The starting design is a 69-residue minibinder that lays two helices across the strands and an adjoining loop of its target, a thioesterase domain-containing protein from Variovorax. All structures and binding effects here are computed rather than measured, and may be mistaken.

Target: MVMTSDPLMQRFPSSATARLFGQRIIEFDTAKGWVRMSFVATDAFLNPAGSVQGGILGAMLDDTMGPALWLMNGAGSFSATIDLNVSLLAAASPGVLYGEGRVVQLGKTISFLEAHLSDAQGRMLARSTASARMIQPR

Starting binder: SLSPEEAELARIEQLELMLRQAKQLLAYLEQLAEDPEAAEEAEEDAESVRDFIEFLEEEIERRRRARAQ

Predicted structure:
Amino acid sequence: MVMTSDPLMQRFPSSATARLFGQRIIEFDTAKGWVRMSFVATDAFLNPAGSVQGGILGAMLDDTMGPALWLMNGAGSFSATIDLNVSLLAAASPGVLYGEGRVVQLGKTISFLEAHLSDAQGRMLARSTASARMIQPR
Amino acid sequence: SLSPEEAELARIEQLELMLRQAKQLLAYLEQLAEDPEAAEEAEEDAESVRDFIEFLEEEIERRRRARAQ
């Protein structure tokens, strides 16, 4: 895997959840507000049935969409998620998971996003839509 | 994996889901705007959501028209 490194993306503030999930940026397109990234699902994230907990997948999807919006909005403002709608499509095992997210519409105060999560075999595990309010930096 | 036609239909269904969700958010914001303390921000947010609804309606119609040809 070739990791794409860009000075602008290096300025994206790393979060505690990004570190917890082992978030890595694989590829992005600022003009389209699009990112592809990976996460590591560990045994710490499992439900009693041995699959990655659905809420954890939702958090990874949210962490996929945030960077997409940040890139498209000039890399200077954060956003606050208003709603996050997740469809859990297949059970996820521990391992590397891939997120792909994009800005569907950059709005004046609220923006709309979508993302999905797949496993290393390319099977779609979950997808989401979200809306987010853009916050001006202080 | 999906054929191109199946992928296009799935995309239209995704856009329709987003449209329903955007309309629900708009309804909430319009109700919130009835509160004078919240009205200014809620009205600005509602306008952003209305713009998105217009975008979705146009995109869904464009895709449906293209499939009908």
């Amino acid at each position: 895997m070739v990791m794409t490194s860009d000075p602008l993306m290096q300025r994206f503030p790393s979060s505690a959840t990004a570190r917890l999930f082992g978030q890595r940026i694989i590829e992005f397109d600022t003009a389209k507000g699009w990112v592809r990234m990976s996460f590591v699902a560990t045994d710490a994230f499992l439900n009693p049935a041995g699959s990655v907990q659905g809420g954890i997948l939702g958090a990874m999807l949210d962490d996929t969409m945030g960077p997409a919006l940040w890139l498209m909005n000039g890399a200077g403002s954060f956003s606050a998620t208003i709603d996050l709608n997740v469809s859990l499509l297949a059970a996820a095992s521990p391992g590397v998971l891939y997120g792909e997210g994009r800005v569907v519409q950059l709005g004046k105060t609220i923006s709309f996003l979508e993302a999905h999560l797949s496993d290393a075999q390319g099977r779609m595990l979950a997808r989401s839509t979200a809306s987010a309010r853009m916050i001006q930096p202080r | 994996s999906l054929s191109p036609e199946e992928a296009e239909l799935a995309r239209i269904e995704q856009l329709e889901l987003m449209l329903r969700q955007a309309k629900q958010l708009l309804a909430y914001l319009e109700q919130l705007a009835e509160d004078p303390e919240a009205a200014e921000e809620a009205e600005e947010d509602a306008e952003s959501v209305r713009d998105f609804i217009e975008f979705l309606e146009e995109e869904i119609e464009r895709r449906r028209r293209a499939r009908a040809q």

On the binder's first helix, R11 pairs with target E114, while M18 and Q21 rest on the strands. On the second, D45 and S48 hydrogen-bond to the target loop around T109, and V49 and F52 lie against target F112. Each mutant is built from and compared with the incumbent, the best design so far.

What do E41→Q and E44→Q do on the second helix, where E41 grazes target R133 and E44 grazes target T109?

Prediction: The pair is computed to be favorable and is carried forward. Both glutamines brush T109, and Q41 also brushes R133. Such faint contacts do not explain the gain, and neither mutation can be credited alone.

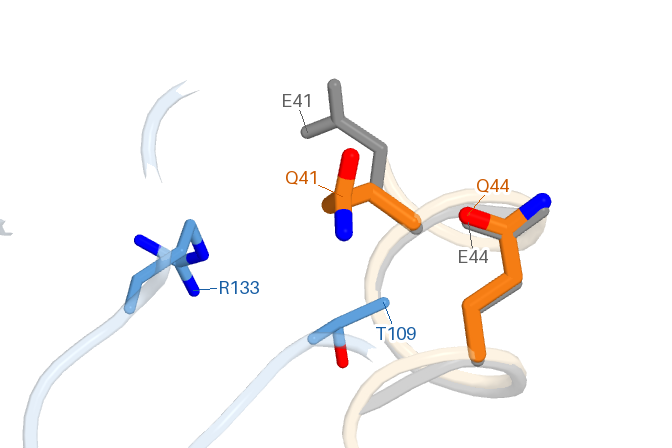
E41→Q and E44→Q near target T109 and R133, with old side chains gray, new ones orange and target residues blue. Each close-up shows one of several predicted models, with close polar atoms joined by dashes; a bond that most other predictions lack is treated as absent in the text.

Binder D45 hydrogen-bonds to target T109, leans on I110 and forms a salt bridge with R133. How does D45→K fare?

Prediction: It is computed to be strongly unfavorable, with no reliable binding arrangement. Lysine probably replaces attraction to R133 with repulsion.

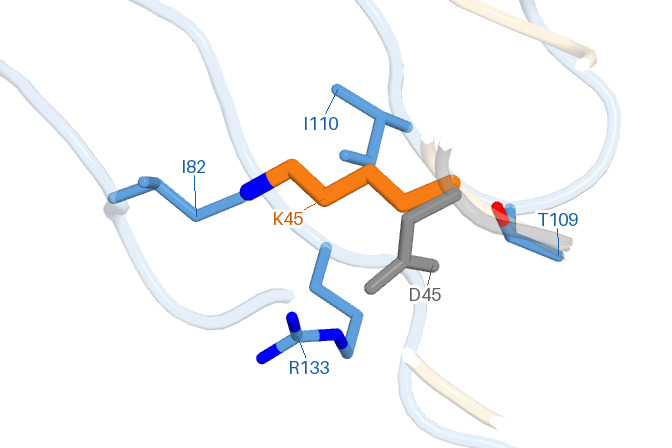
D45→K, overlaid on the earlier pose, with target T109, I110 and R133.

What follows from Q21→F, replacing a first-helix glutamine that touches target N85 and hydrogen-bonds to T129?

Prediction: This mutant is computed to be unfavorable. Phenylalanine still meets N85, but the hydrogen bond disappears, which likely accounts for the cost.

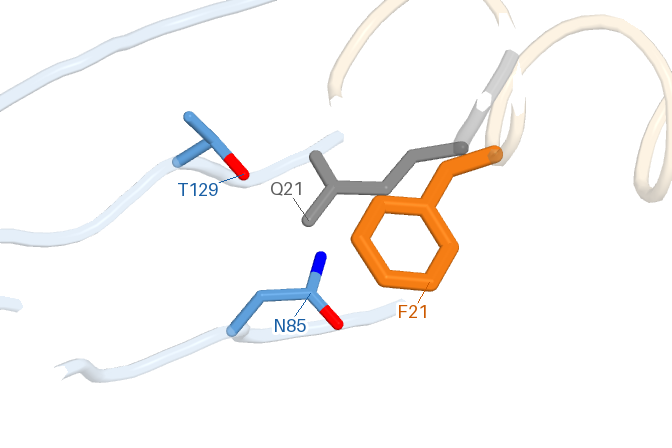
Q21→F beside target N85 and T129.

On the second helix, V49 rests against target F112. What is the effect of V49→A?

Prediction: Alanine is computed to be favorable and joins the incumbent. It only skims F112, while binder Q14 gains contact with target R127. A smaller side chain may let the helices settle better on the strands.

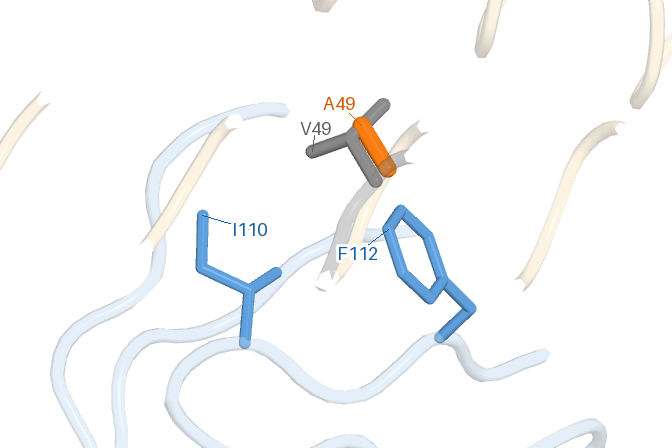
V49→A beside target I110 and F112.

Binder F52, on the same helix, covers target V104, Q105 and F112 and has a backbone hydrogen bond with Q105. What happens with F52→K?

Prediction: The change is computed to be highly unfavorable, and the binder cannot be placed with confidence. Lysine presumably lacks the broad nonpolar face that suits V104 and F112.

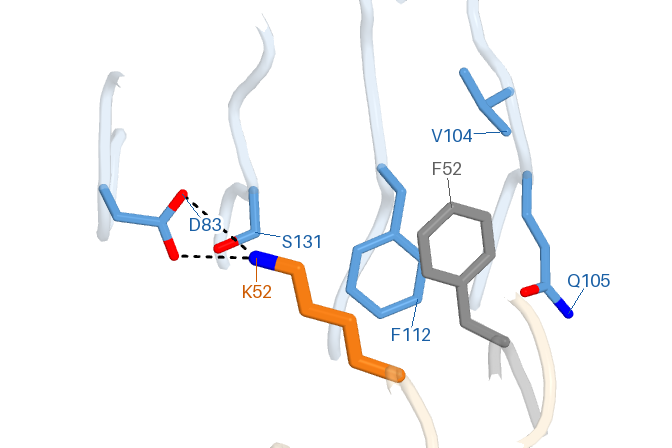
F52→K with target V104, Q105 and F112.

And F52→E, which puts the opposite charge in place of that ring against target V104, Q105 and F112?

Prediction: Glutamate is also computed to be highly unfavorable, leaving no dependable pose. With both charges failing, the likely problem is burying any charge on this patch in place of the ring.

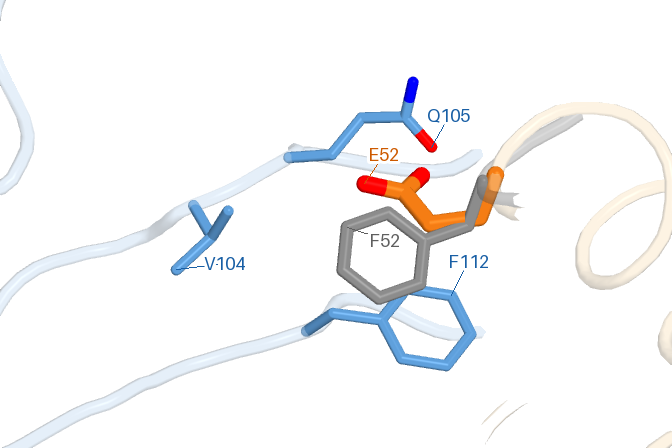
F52→E, overlaid on the earlier pose, with target V104, Q105 and F112.

From the first helix, M18 reaches target V104 and T129. How does the design respond to M18→S?

Prediction: Serine is computed to be very unfavorable, and no clear docking emerges. Its short, polar side chain probably leaves empty the space that methionine fills.

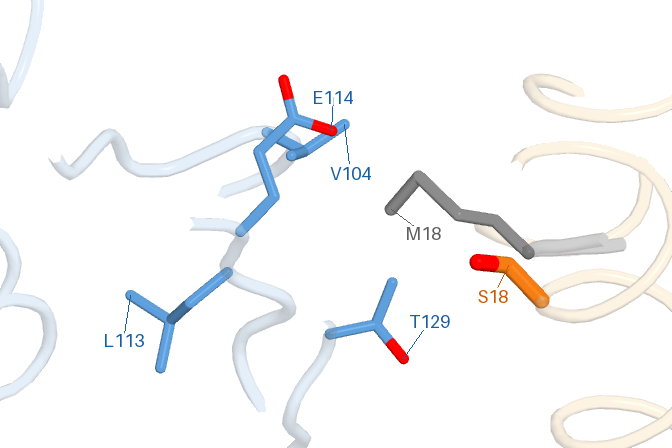
M18→S near target V104 and T129.

What comes of A49→Y, where the binder's alanine lightly touches target F112?

Prediction: This mutation is computed to be unfavorable. Tyrosine contacts target I110 and F112 and hydrogen-bonds to S131. However, binder L25 leaves F112, and binder D45 and S48 each lose a hydrogen bond to target T109. The large ring seems to make its contacts at its neighbors' expense.

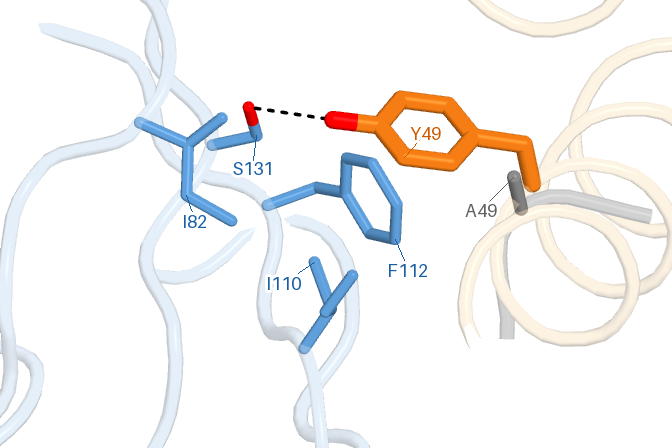
A49→Y among target I110, F112 and S131.

Binder Q44 just reaches T109 in the target loop. What does Q44→Y bring?

Prediction: The mutant is computed to be unfavorable, although Y44 has a backbone hydrogen bond with T109. The contacts offer no clear reason.

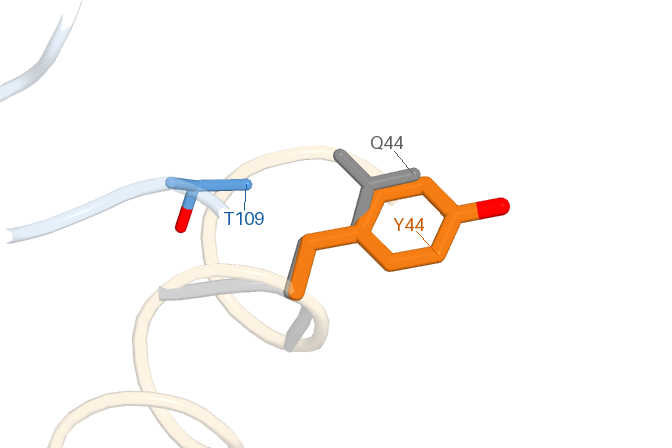
Q44→Y beside target T109.

Binder Q14 lies against target R127, and binder D45 engages target T109, I110 and R133. How do Q14→M and D45→Y fare together?

Prediction: The combination is computed to be strongly unfavorable, with no trustworthy pose. Losing the salt bridge to R133 is a plausible cause, as with D45→K, but Q14→M may contribute.

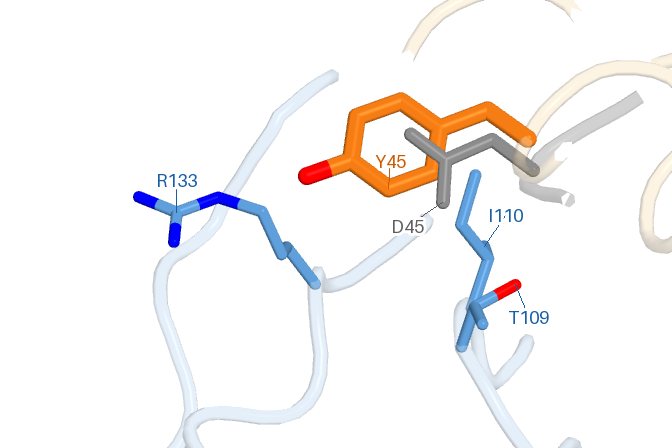
D45→Y with target T109, I110 and R133.

What about Q41→E, Q44→E, F52→E and F55→D, all on the second helix? The glutamines skim target T109, with Q41 also near R133. Binder F52 covers target V104, Q105 and F112, and binder F55 grazes V104 and Q105.

Prediction: Together they are computed to be very unfavorable, and the binder's placement becomes uncertain. F52→E does comparable damage alone, so this says little about the others.

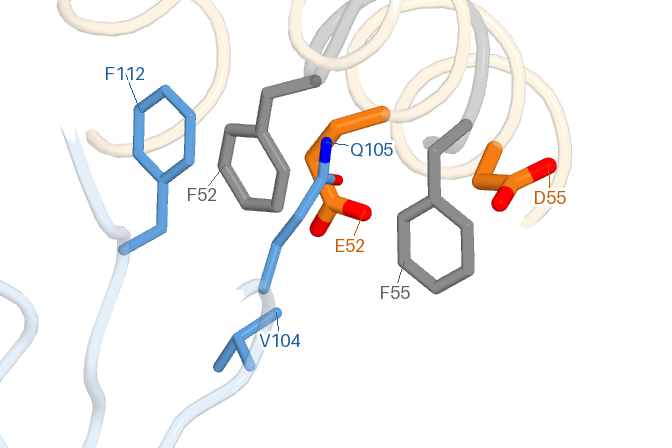
F52→E and F55→D near target V104, Q105 and F112.

Back at binder A49, in faint contact with target F112, what does A49→S do?

Prediction: Serine is computed to be unfavorable. It brushes target I110 and F112, nonpolar neighbors that probably offer its hydroxyl little in exchange for lost water.

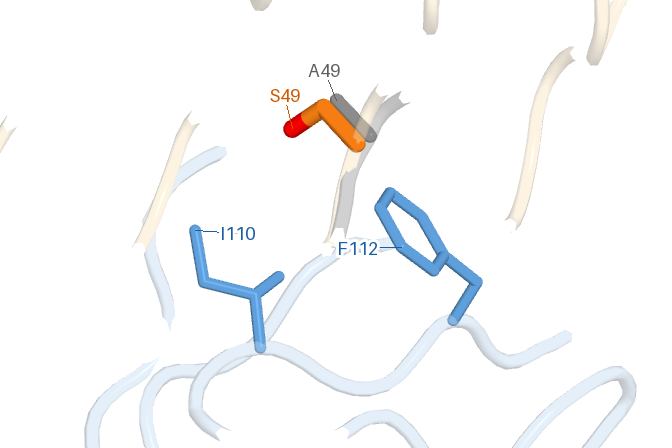
A49→S beside target I110 and F112.

How does Q14→W turn out, at the first-helix position where glutamine rests on target R127?

Prediction: Tryptophan is computed to be strongly favorable, and this mutant becomes the incumbent. W14 spreads over target R127, S128 and T129 and hydrogen-bonds to E114. The indole likely suits this site by combining a wide packing surface with a hydrogen-bond donor.

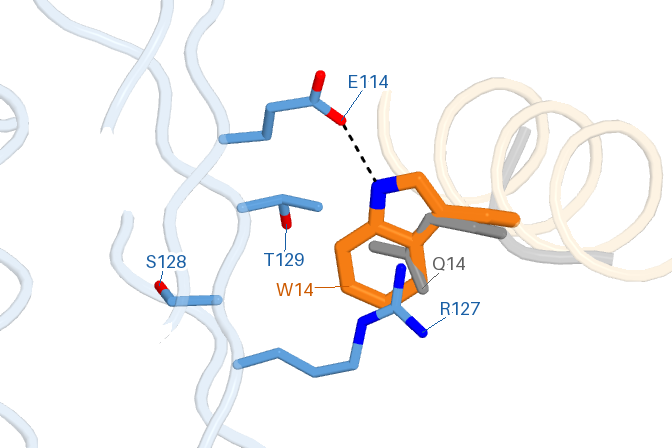
Q14→W with target E114, R127, S128 and T129.

Binder S48 hydrogen-bonds to the backbone of target K108, T109 and I110, and also bonds to the T109 side chain and touches I110. What results from S48→D?

Prediction: The swap is computed to be roughly neutral, so the incumbent stays. Aspartate keeps those interactions and adds packing against target G107 and K108. Backbone hydrogen bonds from binder Q44 to target T109 and from binder F52 to target Q105 vanish, perhaps offsetting the gain.

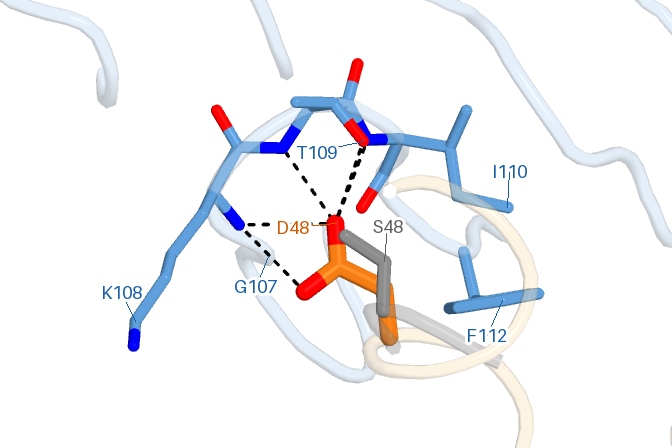
S48→D beside target G107, K108, T109 and I110.

What happens when M18→F, Q21→H, S48→D and F55→Y come together? In the incumbent, M18 contacts target V104 and T129, Q21 meets target N85 and T129, S48 holds the target loop, and F55 leans on target Q105.

Prediction: The set is computed to be favorable, and all four are kept. F18 retains the methionine's contacts and extends to target F112 and L113. H21 preserves the N85 contact and the T129 hydrogen bond, D48 again adds G107 and K108, and Y55 only skims V104 and Q105. Binder Q41 now rests on target R133, while binder Q44 loses its backbone bond with T109. Fuller nonpolar packing by F18 may help, but no mutant isolates it.

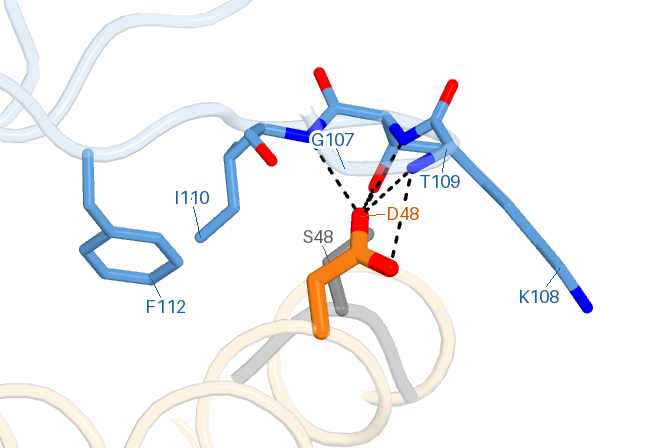
S48→D with target G107, K108, T109, I110 and F112.

How do F18→H, L25→P, A49→V and Y55→I fare as a group? Binder F18 sits on target V104, F112, L113 and T129, and binder L25 on F112. Binder A49 grazes F112, and binder Y55 grazes target V104 and Q105.

Prediction: This mutant is computed to be highly unfavorable. H18 hydrogen-bonds to target E114 but keeps only T129 from its earlier packing. P25 meets target D83 instead of F112, V49 presses on F112, and I55 brushes Q105. Binder R11 loses its salt bridge, Q41 its packing against target R133, and F52 its backbone bond with Q105. Reduced nonpolar coverage and a proline straining the first helix are plausible causes, though their effects cannot be separated.

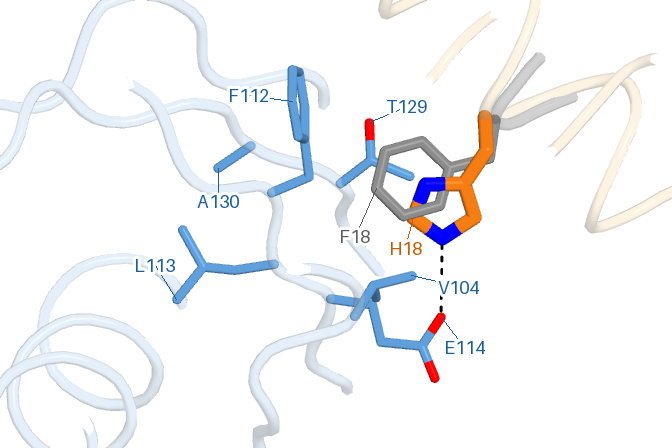
F18→H among target V104, F112, L113, E114 and T129.

The best design overall carries Q14→W, M18→F, Q21→H, E41→Q, E44→Q, S48→D, V49→A and F55→Y. It is computed to be far more favorable than the start, with a confidently modelled interface.

Final binder: SLSPEEAELARIEWLELFLRHAKQLLAYLEQLAEDPEAAEQAEQDAEDARDFIEYLEEEIERRRRARAQ

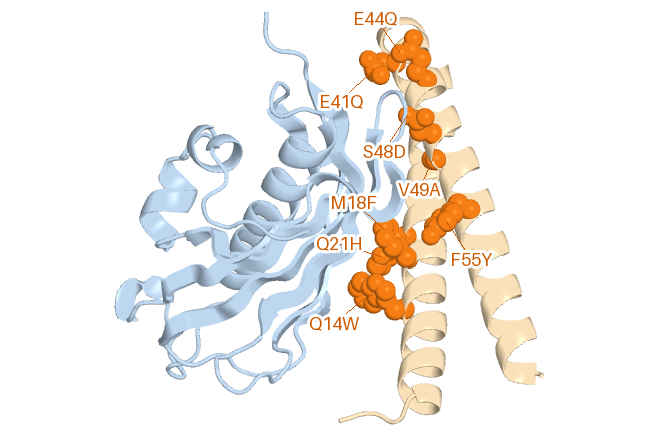
The final complex, with the target pale blue, the binder pale orange and side chains that differ from the start as orange spheres.

The predictions favor a binder that covers target V104 and F112 with large nonpolar side chains at positions 18 and 52, supported by L25. At binder position 14, they favor tryptophan, which lies along target R127 to T129 and bonds to E114. Position 49 does best small and nonpolar, with alanine preferred over valine, tyrosine and serine.

Around this core, the favored designs match the target's polar groups. Binder R11 pairs with target E114, and binder D45 with target R133. Glutamine or histidine at 21 hydrogen-bonds to target T129, and serine or aspartate at 48 holds the backbone of target K108 to I110. The predictions argue against a charge at 52, a short polar residue at 18, a positive charge at 45, phenylalanine at 21 and tyrosine at 44 or 49.